Interviewer: What surface does the binder cover on this RNA-binding protein from Helicobacter?

The target sequence is: MVERFIEEYAKKIALYPEKIRAESRRDGENVEIILYASQEDMGKFIGKNGKMIHSLKTVLSGCKVKNGLSCRISIQSL

The starting minibinder, 87 residues long, is: SPEAEEVEKKLDEVEAEIKRVLKKMETEEGKRKARHTLELARWVRSFSRKMYIAIATTPEGLGIYKWAALMMIDQIKDVLQVVIENH

Predicted structure:
Amino acid sequence: MVERFIEEYAKKIALYPEKIRAESRRDGENVEIILYASQEDMGKFIGKNGKMIHSLKTVLSGCKVKNGLSCRISIQSL
Amino acid sequence: SPEAEEVEKKLDEVEAEIKRVLKKMETEEGKRKARHTLELARWVRSFSRKMYIAIATTPEGLGIYKWAALMMIDQIKDVLQVVIENH
Repeated sequence: MVERFIEEYAKKIALYPEKIRAESRRDGENVEIILYASQEDMGKFIGKNGKMIHSLKTVLSGCKVKNGLSCRISIQSL
Repeated sequence: SPEAEEVEKKLDEVEAEIKRVLKKMETEEGKRKARHTLELARWVRSFSRKMYIAIATTPEGLGIYKWAALMMIDQIKDVLQVVIENH
């Protein structure tokens, strides 16, 4: 499941890996993934040079190629 | 595939750099963070191979694979740079 990959990757980068969780919700061909992280980790994930969020979005575009699913991700602080 | 060869070569290079940093690191916290960075690099290699198998069967999928892998490699370099600067 792609949310497991996202969770594992985020945990390896995070300052507070114990606060990392990923959830998914599917609506037809659309999948919304929510990554929860500590506020301290938010800058790494979605800052102006947030390379992590860009890499995750790139990986998720592979869902369309593999499964025909449109996957989106948002990141929320705890 | 030339794309996979490039990705694997860049992973080899970043792992070699991490190992050089680990060898020269003098603090125990710095060593731990360098080892963690090495674990990250190895995880990225394993994942990139899975991604290649899953989607690199078409030109679109191959492009996604290469771009995602290169972005993750760049992330490893950023993590390593923080270790260098703080230890």

Designer: It covers a helical face, where the target's F5, Y9, I13 and V59 offer hydrophobic surface alongside the polar K12, K51, H54 and T58. The binder lays its second and third helices across it. Every structure and outcome here is computed, and none is measured.

Interviewer: The first candidate is M71E, in the binder's third helix, where methionine rests against target H54 and S55. Does it leave binding intact?

Designer: Yes, and predicted binding improves. Glutamate keeps the S55 contact and hydrogen-bonds to target H54 and T58, so engaging more of this patch may be what helps. This candidate becomes the reference, the best design so far, on which further changes are made.

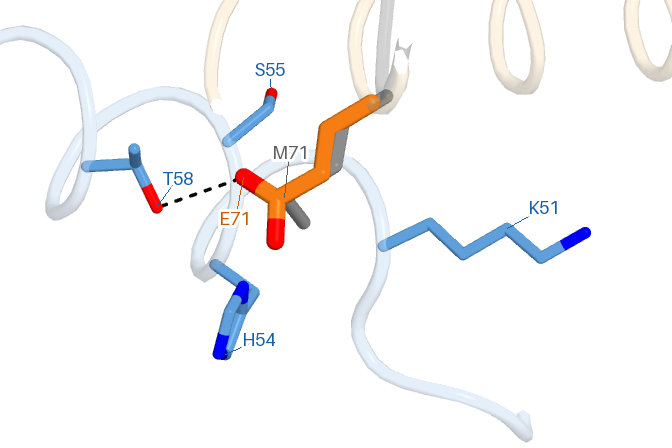
M71E beside target K51, H54, S55 and T58, with the old side chain gray, the new one orange and target residues blue. The close-ups each come from a single predicted structure, whose polar contacts are dashed; the text goes by what most predictions agree on, which may be fewer bonds.

Interviewer: Binder E60, in the same helix, leans on target V65. How does E60D compare with the reference?

Designer: Its predicted binding falls far short, so E60 stays. The candidate has no reliable placement on the target. Aspartate keeps the charge but is one carbon shorter, which suggests that reach matters, though its lower helix propensity could also contribute.

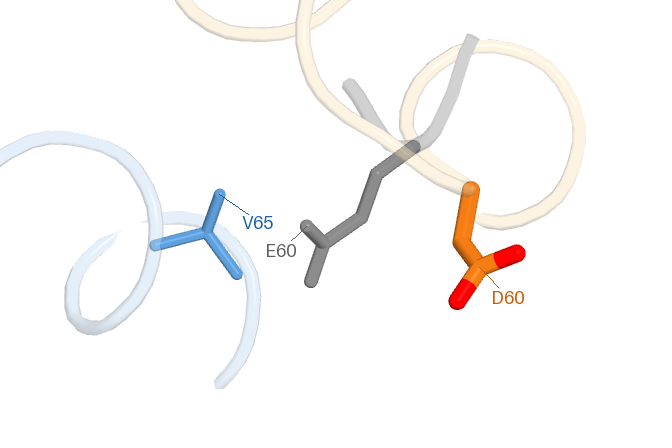
E60D beside target V65.

Interviewer: In the binder's second helix, W43 touches target F5, E8, Y9 and K12 and hydrogen-bonds to E8. Which way does W43L shift affinity?

Designer: Downward; predicted affinity drops, and the reference stands. Leucine still touches F5, E8 and Y9 but loses K12 and the hydrogen bond. The binder shifts, gaining some contacts while its H36, F47 and I55 lose others. In this setting, the large ring may help hold the pose.

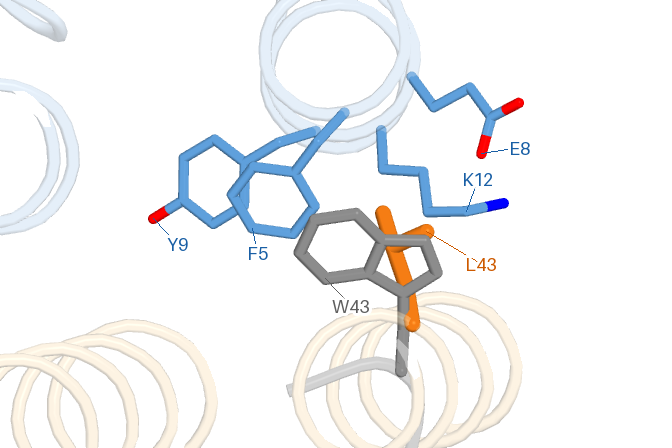
W43L with target F5, E8, Y9 and K12.

Interviewer: Consider F47D, one turn along, where phenylalanine lies against target F5 and V59. Does it raise, lower or preserve binding?

Designer: It lowers predicted binding sharply, and no dependable bound arrangement emerges. The likely cost is replacing an aromatic ring with a charge against hydrophobic surface. F47 stays.

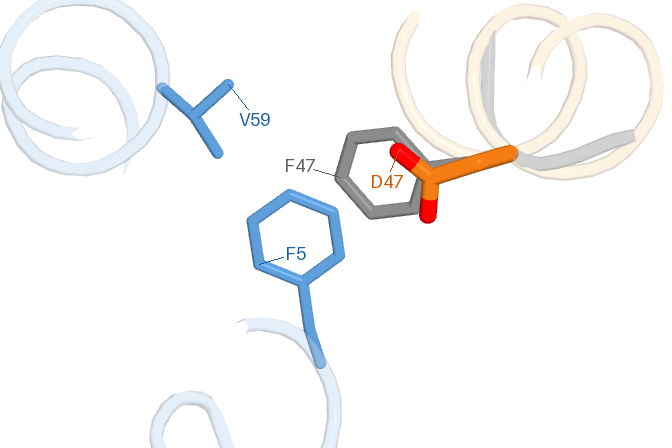
F47D laid onto the earlier design's pose, with target F5 and V59.

Interviewer: Binder I55, later in the second helix, contacts target V65 and K66. Does I55W compromise binding?

Designer: Yes, it is predicted to, so I55 remains. Tryptophan keeps K66 and reaches target V59 and G62, but gives up V65. The compact isoleucine probably fits this spot better, even though the ring touches more residues.

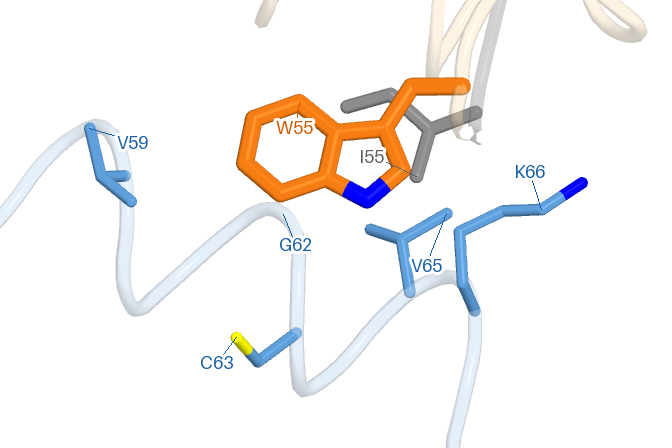
I55W among target V59, G62, C63, V65 and K66.

Interviewer: In the binder's third helix, Q75 touches target I13 and hydrogen-bonds to the backbone of target M52. What's the verdict on Q75V?

Designer: Favourable: predicted binding improves, and the change is carried forward. Valine gives up the hydrogen bond and sits against target I13 and K51. Elsewhere, binder A54 meets target K66, and binder M72 meets target V59. A small nonpolar group plausibly suits the isoleucine and the lysine's hydrocarbon stem.

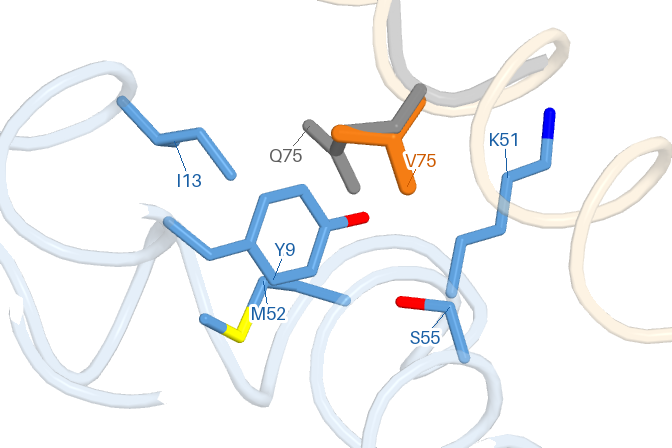
Q75V with target Y9, I13, K51, M52 and S55.

Interviewer: Binder G61, early in the third helix, only grazes target V65. Does G61N leave binding intact?

Designer: No, it severely impairs predicted binding, and glycine stays. Asparagine also just brushes V65, but binder I55 and E60 both lose that residue, and I55 loses target K66, despite gains elsewhere. A side chain here may disturb how this end of the binder seats.

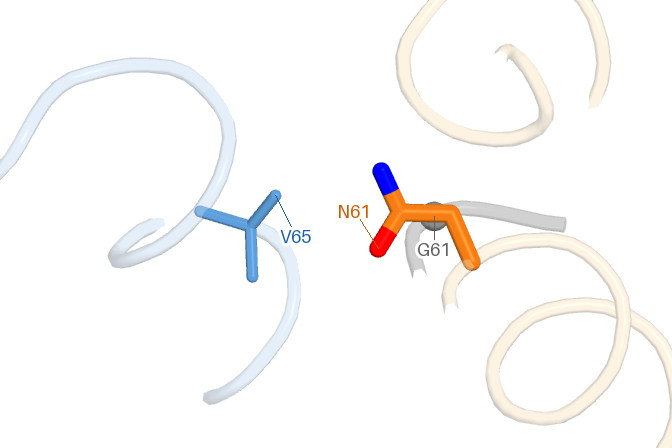
G61N beside target V65.

Interviewer: Further along that helix, binder W67 rests on target T58. How does W67K compare with the reference?

Designer: It outperforms the reference in predicted affinity and takes its place. Lysine also rests on T58, so the contacts don't explain the gain. A flexible, charged side chain may simply suit these polar surroundings better than a bulky ring.

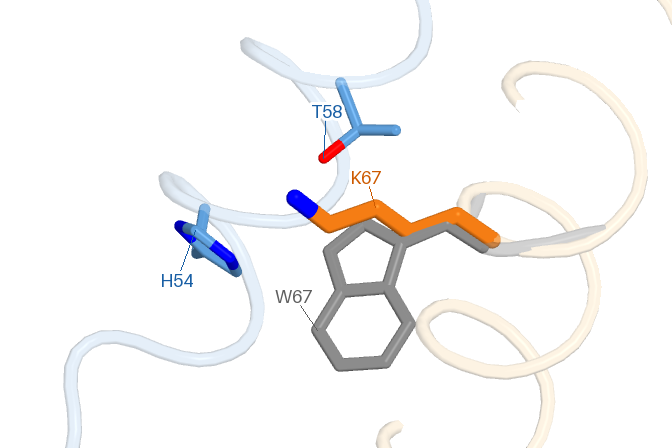
W67K with target H54 and T58.

Interviewer: Binder H36, in the second helix, touches target K12 and hydrogen-bonds to its backbone. In which direction does H36R move affinity?

Designer: Neither; expected affinity is about the same, and H36 is retained. Arginine bonds instead to the backbone of target K11 and A14, apparently trading one backbone attachment for another of similar worth.

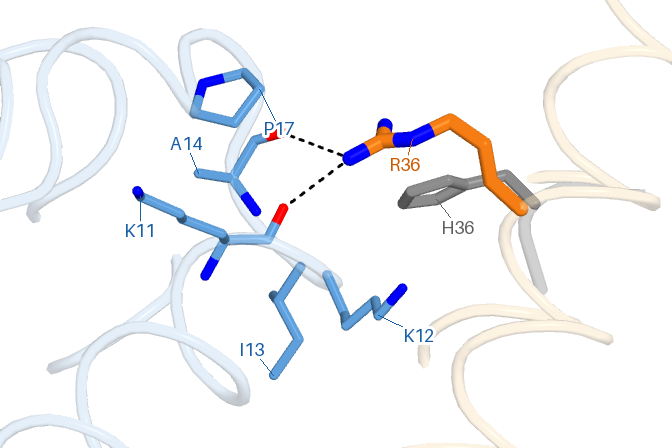
H36R near target K11, K12, I13, A14 and P17.

Interviewer: Consider W43L on the present reference. The tryptophan still touches target F5, E8, Y9 and K12, with its hydrogen bond to E8. Does the change raise, lower or preserve binding?

Designer: Here it raises predicted binding and joins the reference. Leucine again touches F5, E8 and Y9, but now binder E39 forms a salt bridge with target K12, while binder V44 and M72 reach target Y9 and F5, respectively. Q75V and W67K have both arrived since the earlier attempt and may let the neighbours close in around the smaller residue. Neither can be credited alone.

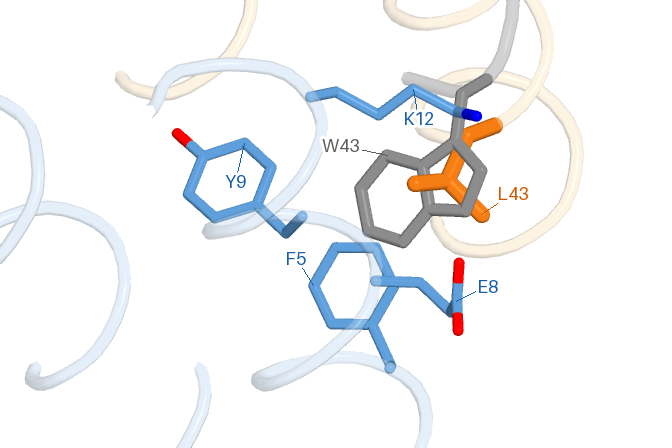
W43L with target F5, E8, Y9 and K12.

Interviewer: Binder E71 hydrogen-bonds to target H54 and T58 and lies against H54 and S55. Does E71L compromise binding?

Designer: No, it roughly matches the reference in the prediction, and E71 stays. Leucine touches all three residues without those hydrogen bonds, so they look dispensable. Glutamate and leucine both reach T58, which the starting methionine does not, and that may matter more than polarity.

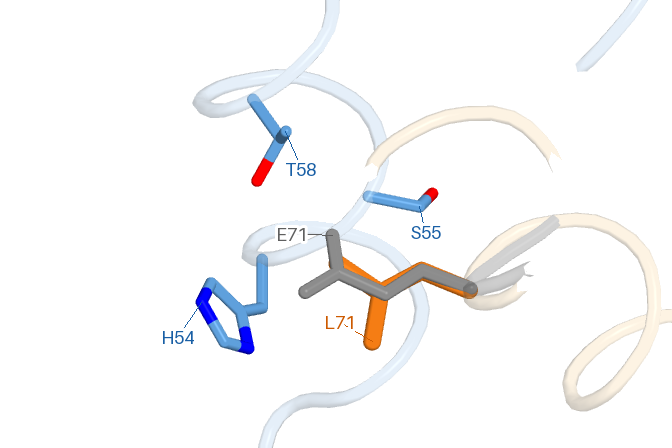
E71L beside target H54, S55 and T58.

Interviewer: Binder L40, in the second helix, nestles against target Y9, K12 and I13. What's the verdict on L40I?

Designer: Neutral. Modelled binding hardly moves, and L40 remains. Isoleucine keeps Y9 and K12, but both it and binder V75 lose target I13, while binder L43 picks up K12. The patch seems to tolerate some rearrangement among similar hydrophobic groups.

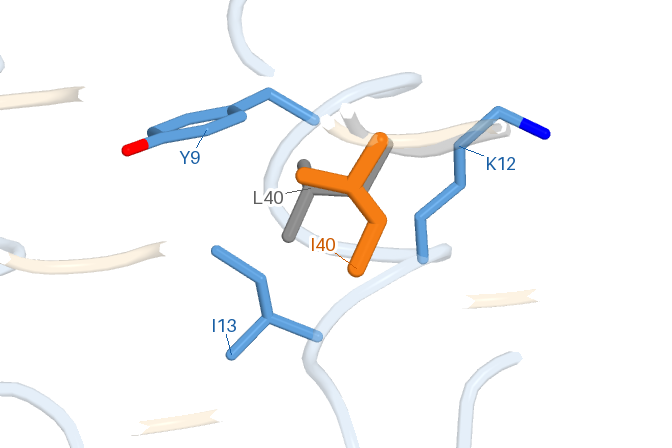
L40I with target Y9, K12 and I13.

Interviewer: M25 sits in a binder loop with no lasting contact with the target. Does M25R leave binding intact?

Designer: Yes, predicted binding is essentially untouched. Arginine makes no consistent contact either, which probably explains the indifference. The change is not carried forward.

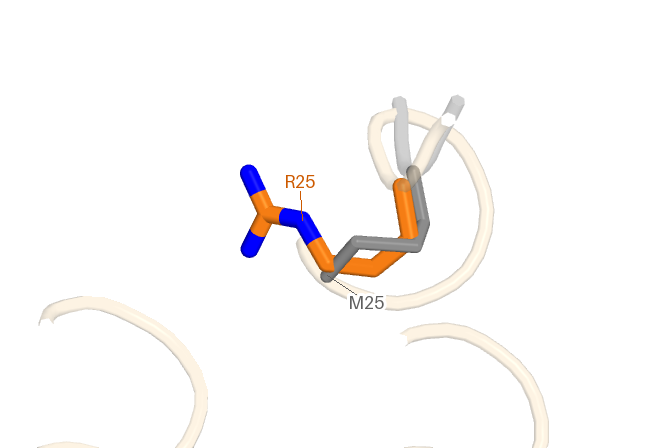
M25R, with no target residue close enough to be drawn.

Interviewer: Back at binder G61, which scarcely reaches target V65, how does G61Y compare with the reference?

Designer: It falls short in predicted affinity, so glycine stays. Tyrosine meets target G62, but binder I55 loses target V65, as it does with asparagine. Both results suggest that glycine lets its neighbours seat properly. Size alone can't explain them, since the smaller asparagine costs more against its own reference.

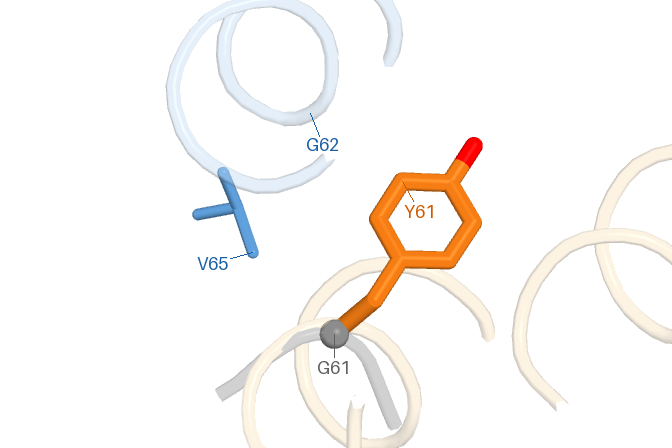
G61Y beside target G62 and V65.

Interviewer: Binder E39, in the second helix, lies along target K12 and forms a salt bridge with it. Which way does E39Q shift affinity?

Designer: Neither way; computed affinity is about level, and E39 is kept. Glutamine loses the charge pairing but still lies along K12. The bridge probably adds little, as is common where water competes for charged groups.

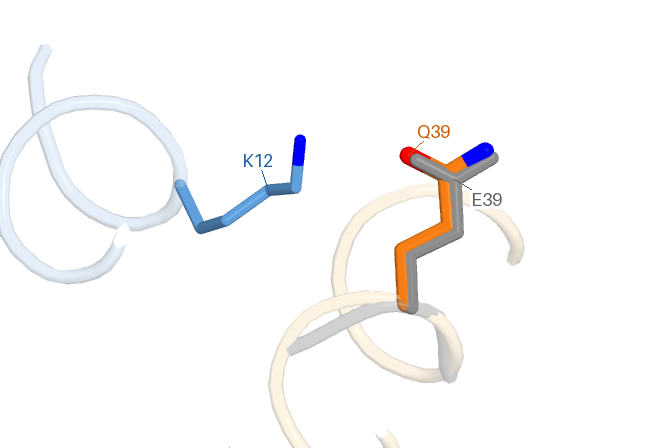
E39Q beside target K12.

Interviewer: Consider L43Y, where the binder's leucine touches target F5, E8 and Y9. Does it raise, lower or preserve binding?

Designer: It preserves predicted binding, and L43 stays. Tyrosine touches target F5, E8 and K12, leaving Y9, and binder E39 loses its salt bridge. An aromatic ring is evidently acceptable here, so leucine's advantage over tryptophan doesn't mean that smaller is always better.

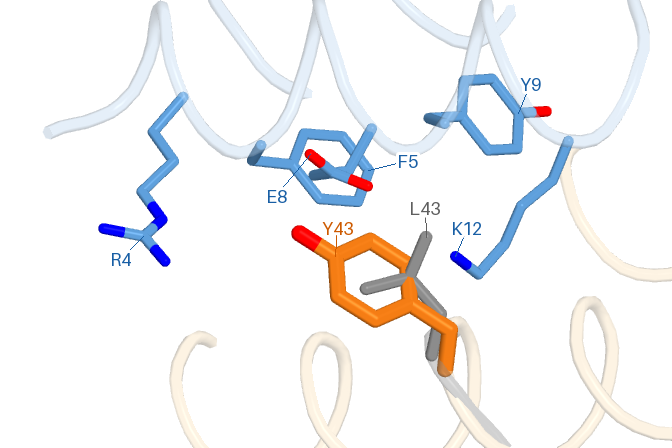
L43Y among target R4, F5, E8, Y9 and K12.

Interviewer: Binder I64, in the third helix, sits against target G62. Does I64V compromise binding?

Designer: No, it is predicted to match the reference, which keeps I64. The shorter valine only skims target T58, S61 and G62, suggesting that close contact here contributes little.

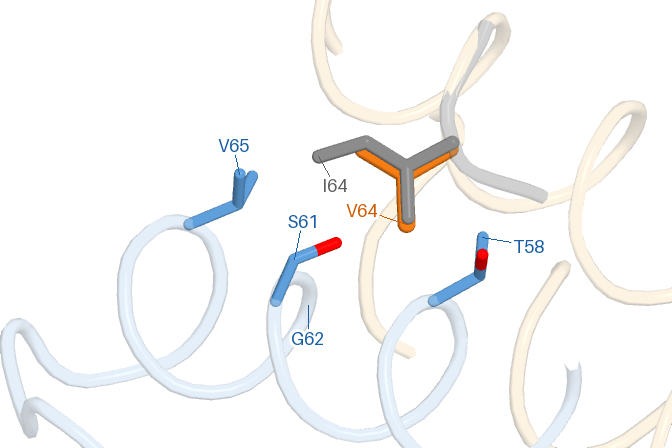
I64V near target T58, S61, G62 and V65.

Interviewer: Which candidate ranks best overall?

Designer: The one carrying M71E, Q75V, W67K and W43L. Its predicted binding is far better than the starting design's, and its interface is modelled with confidence.

Its sequence is: SPEAEEVEKKLDEVEAEIKRVLKKMETEEGKRKARHTLELARLVRSFSRKMYIAIATTPEGLGIYKKAALEMIDVIKDVLQVVIENH

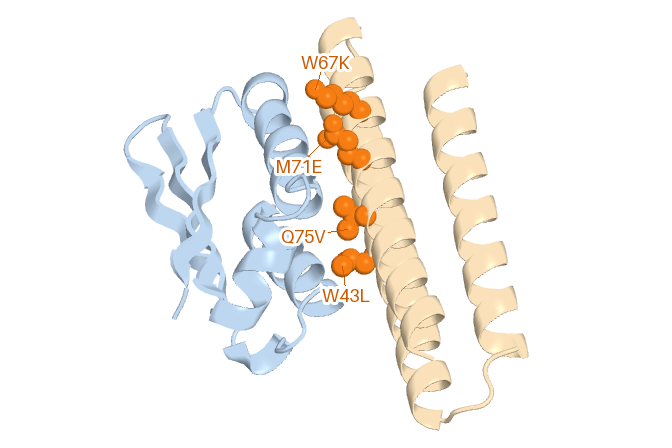
The final complex, with the target pale blue, the binder pale orange and side chains that differ from the start as orange spheres.

Interviewer: What does this target want from a binder?

Designer: The predictions favour a hydrophobic centre, with binder L40, L43, F47, M72 and V75 covering target F5, Y9, I13 and V59. Binder position 75 does better with valine than glutamine, and 40 accepts leucine or isoleucine. Position 43 takes leucine or tyrosine once V75 and K67 are present, though tryptophan beats leucine without them.

Along target H54, S55 and T58, they favour glutamate or leucine at binder position 71 and lysine over tryptophan at 67. Binder D74 and D78 pair with target K51, although no change tests their worth. Binder positions 25, 36, 39 and 64 tolerate the substitutions tried.

Near target V65 and K66, the predictions favour keeping the binder's branched I55, full-length E60 and minimal G61. They argue against tryptophan at 55, a shorter acid at 60, asparagine or tyrosine at 61, and an acidic residue in place of F47.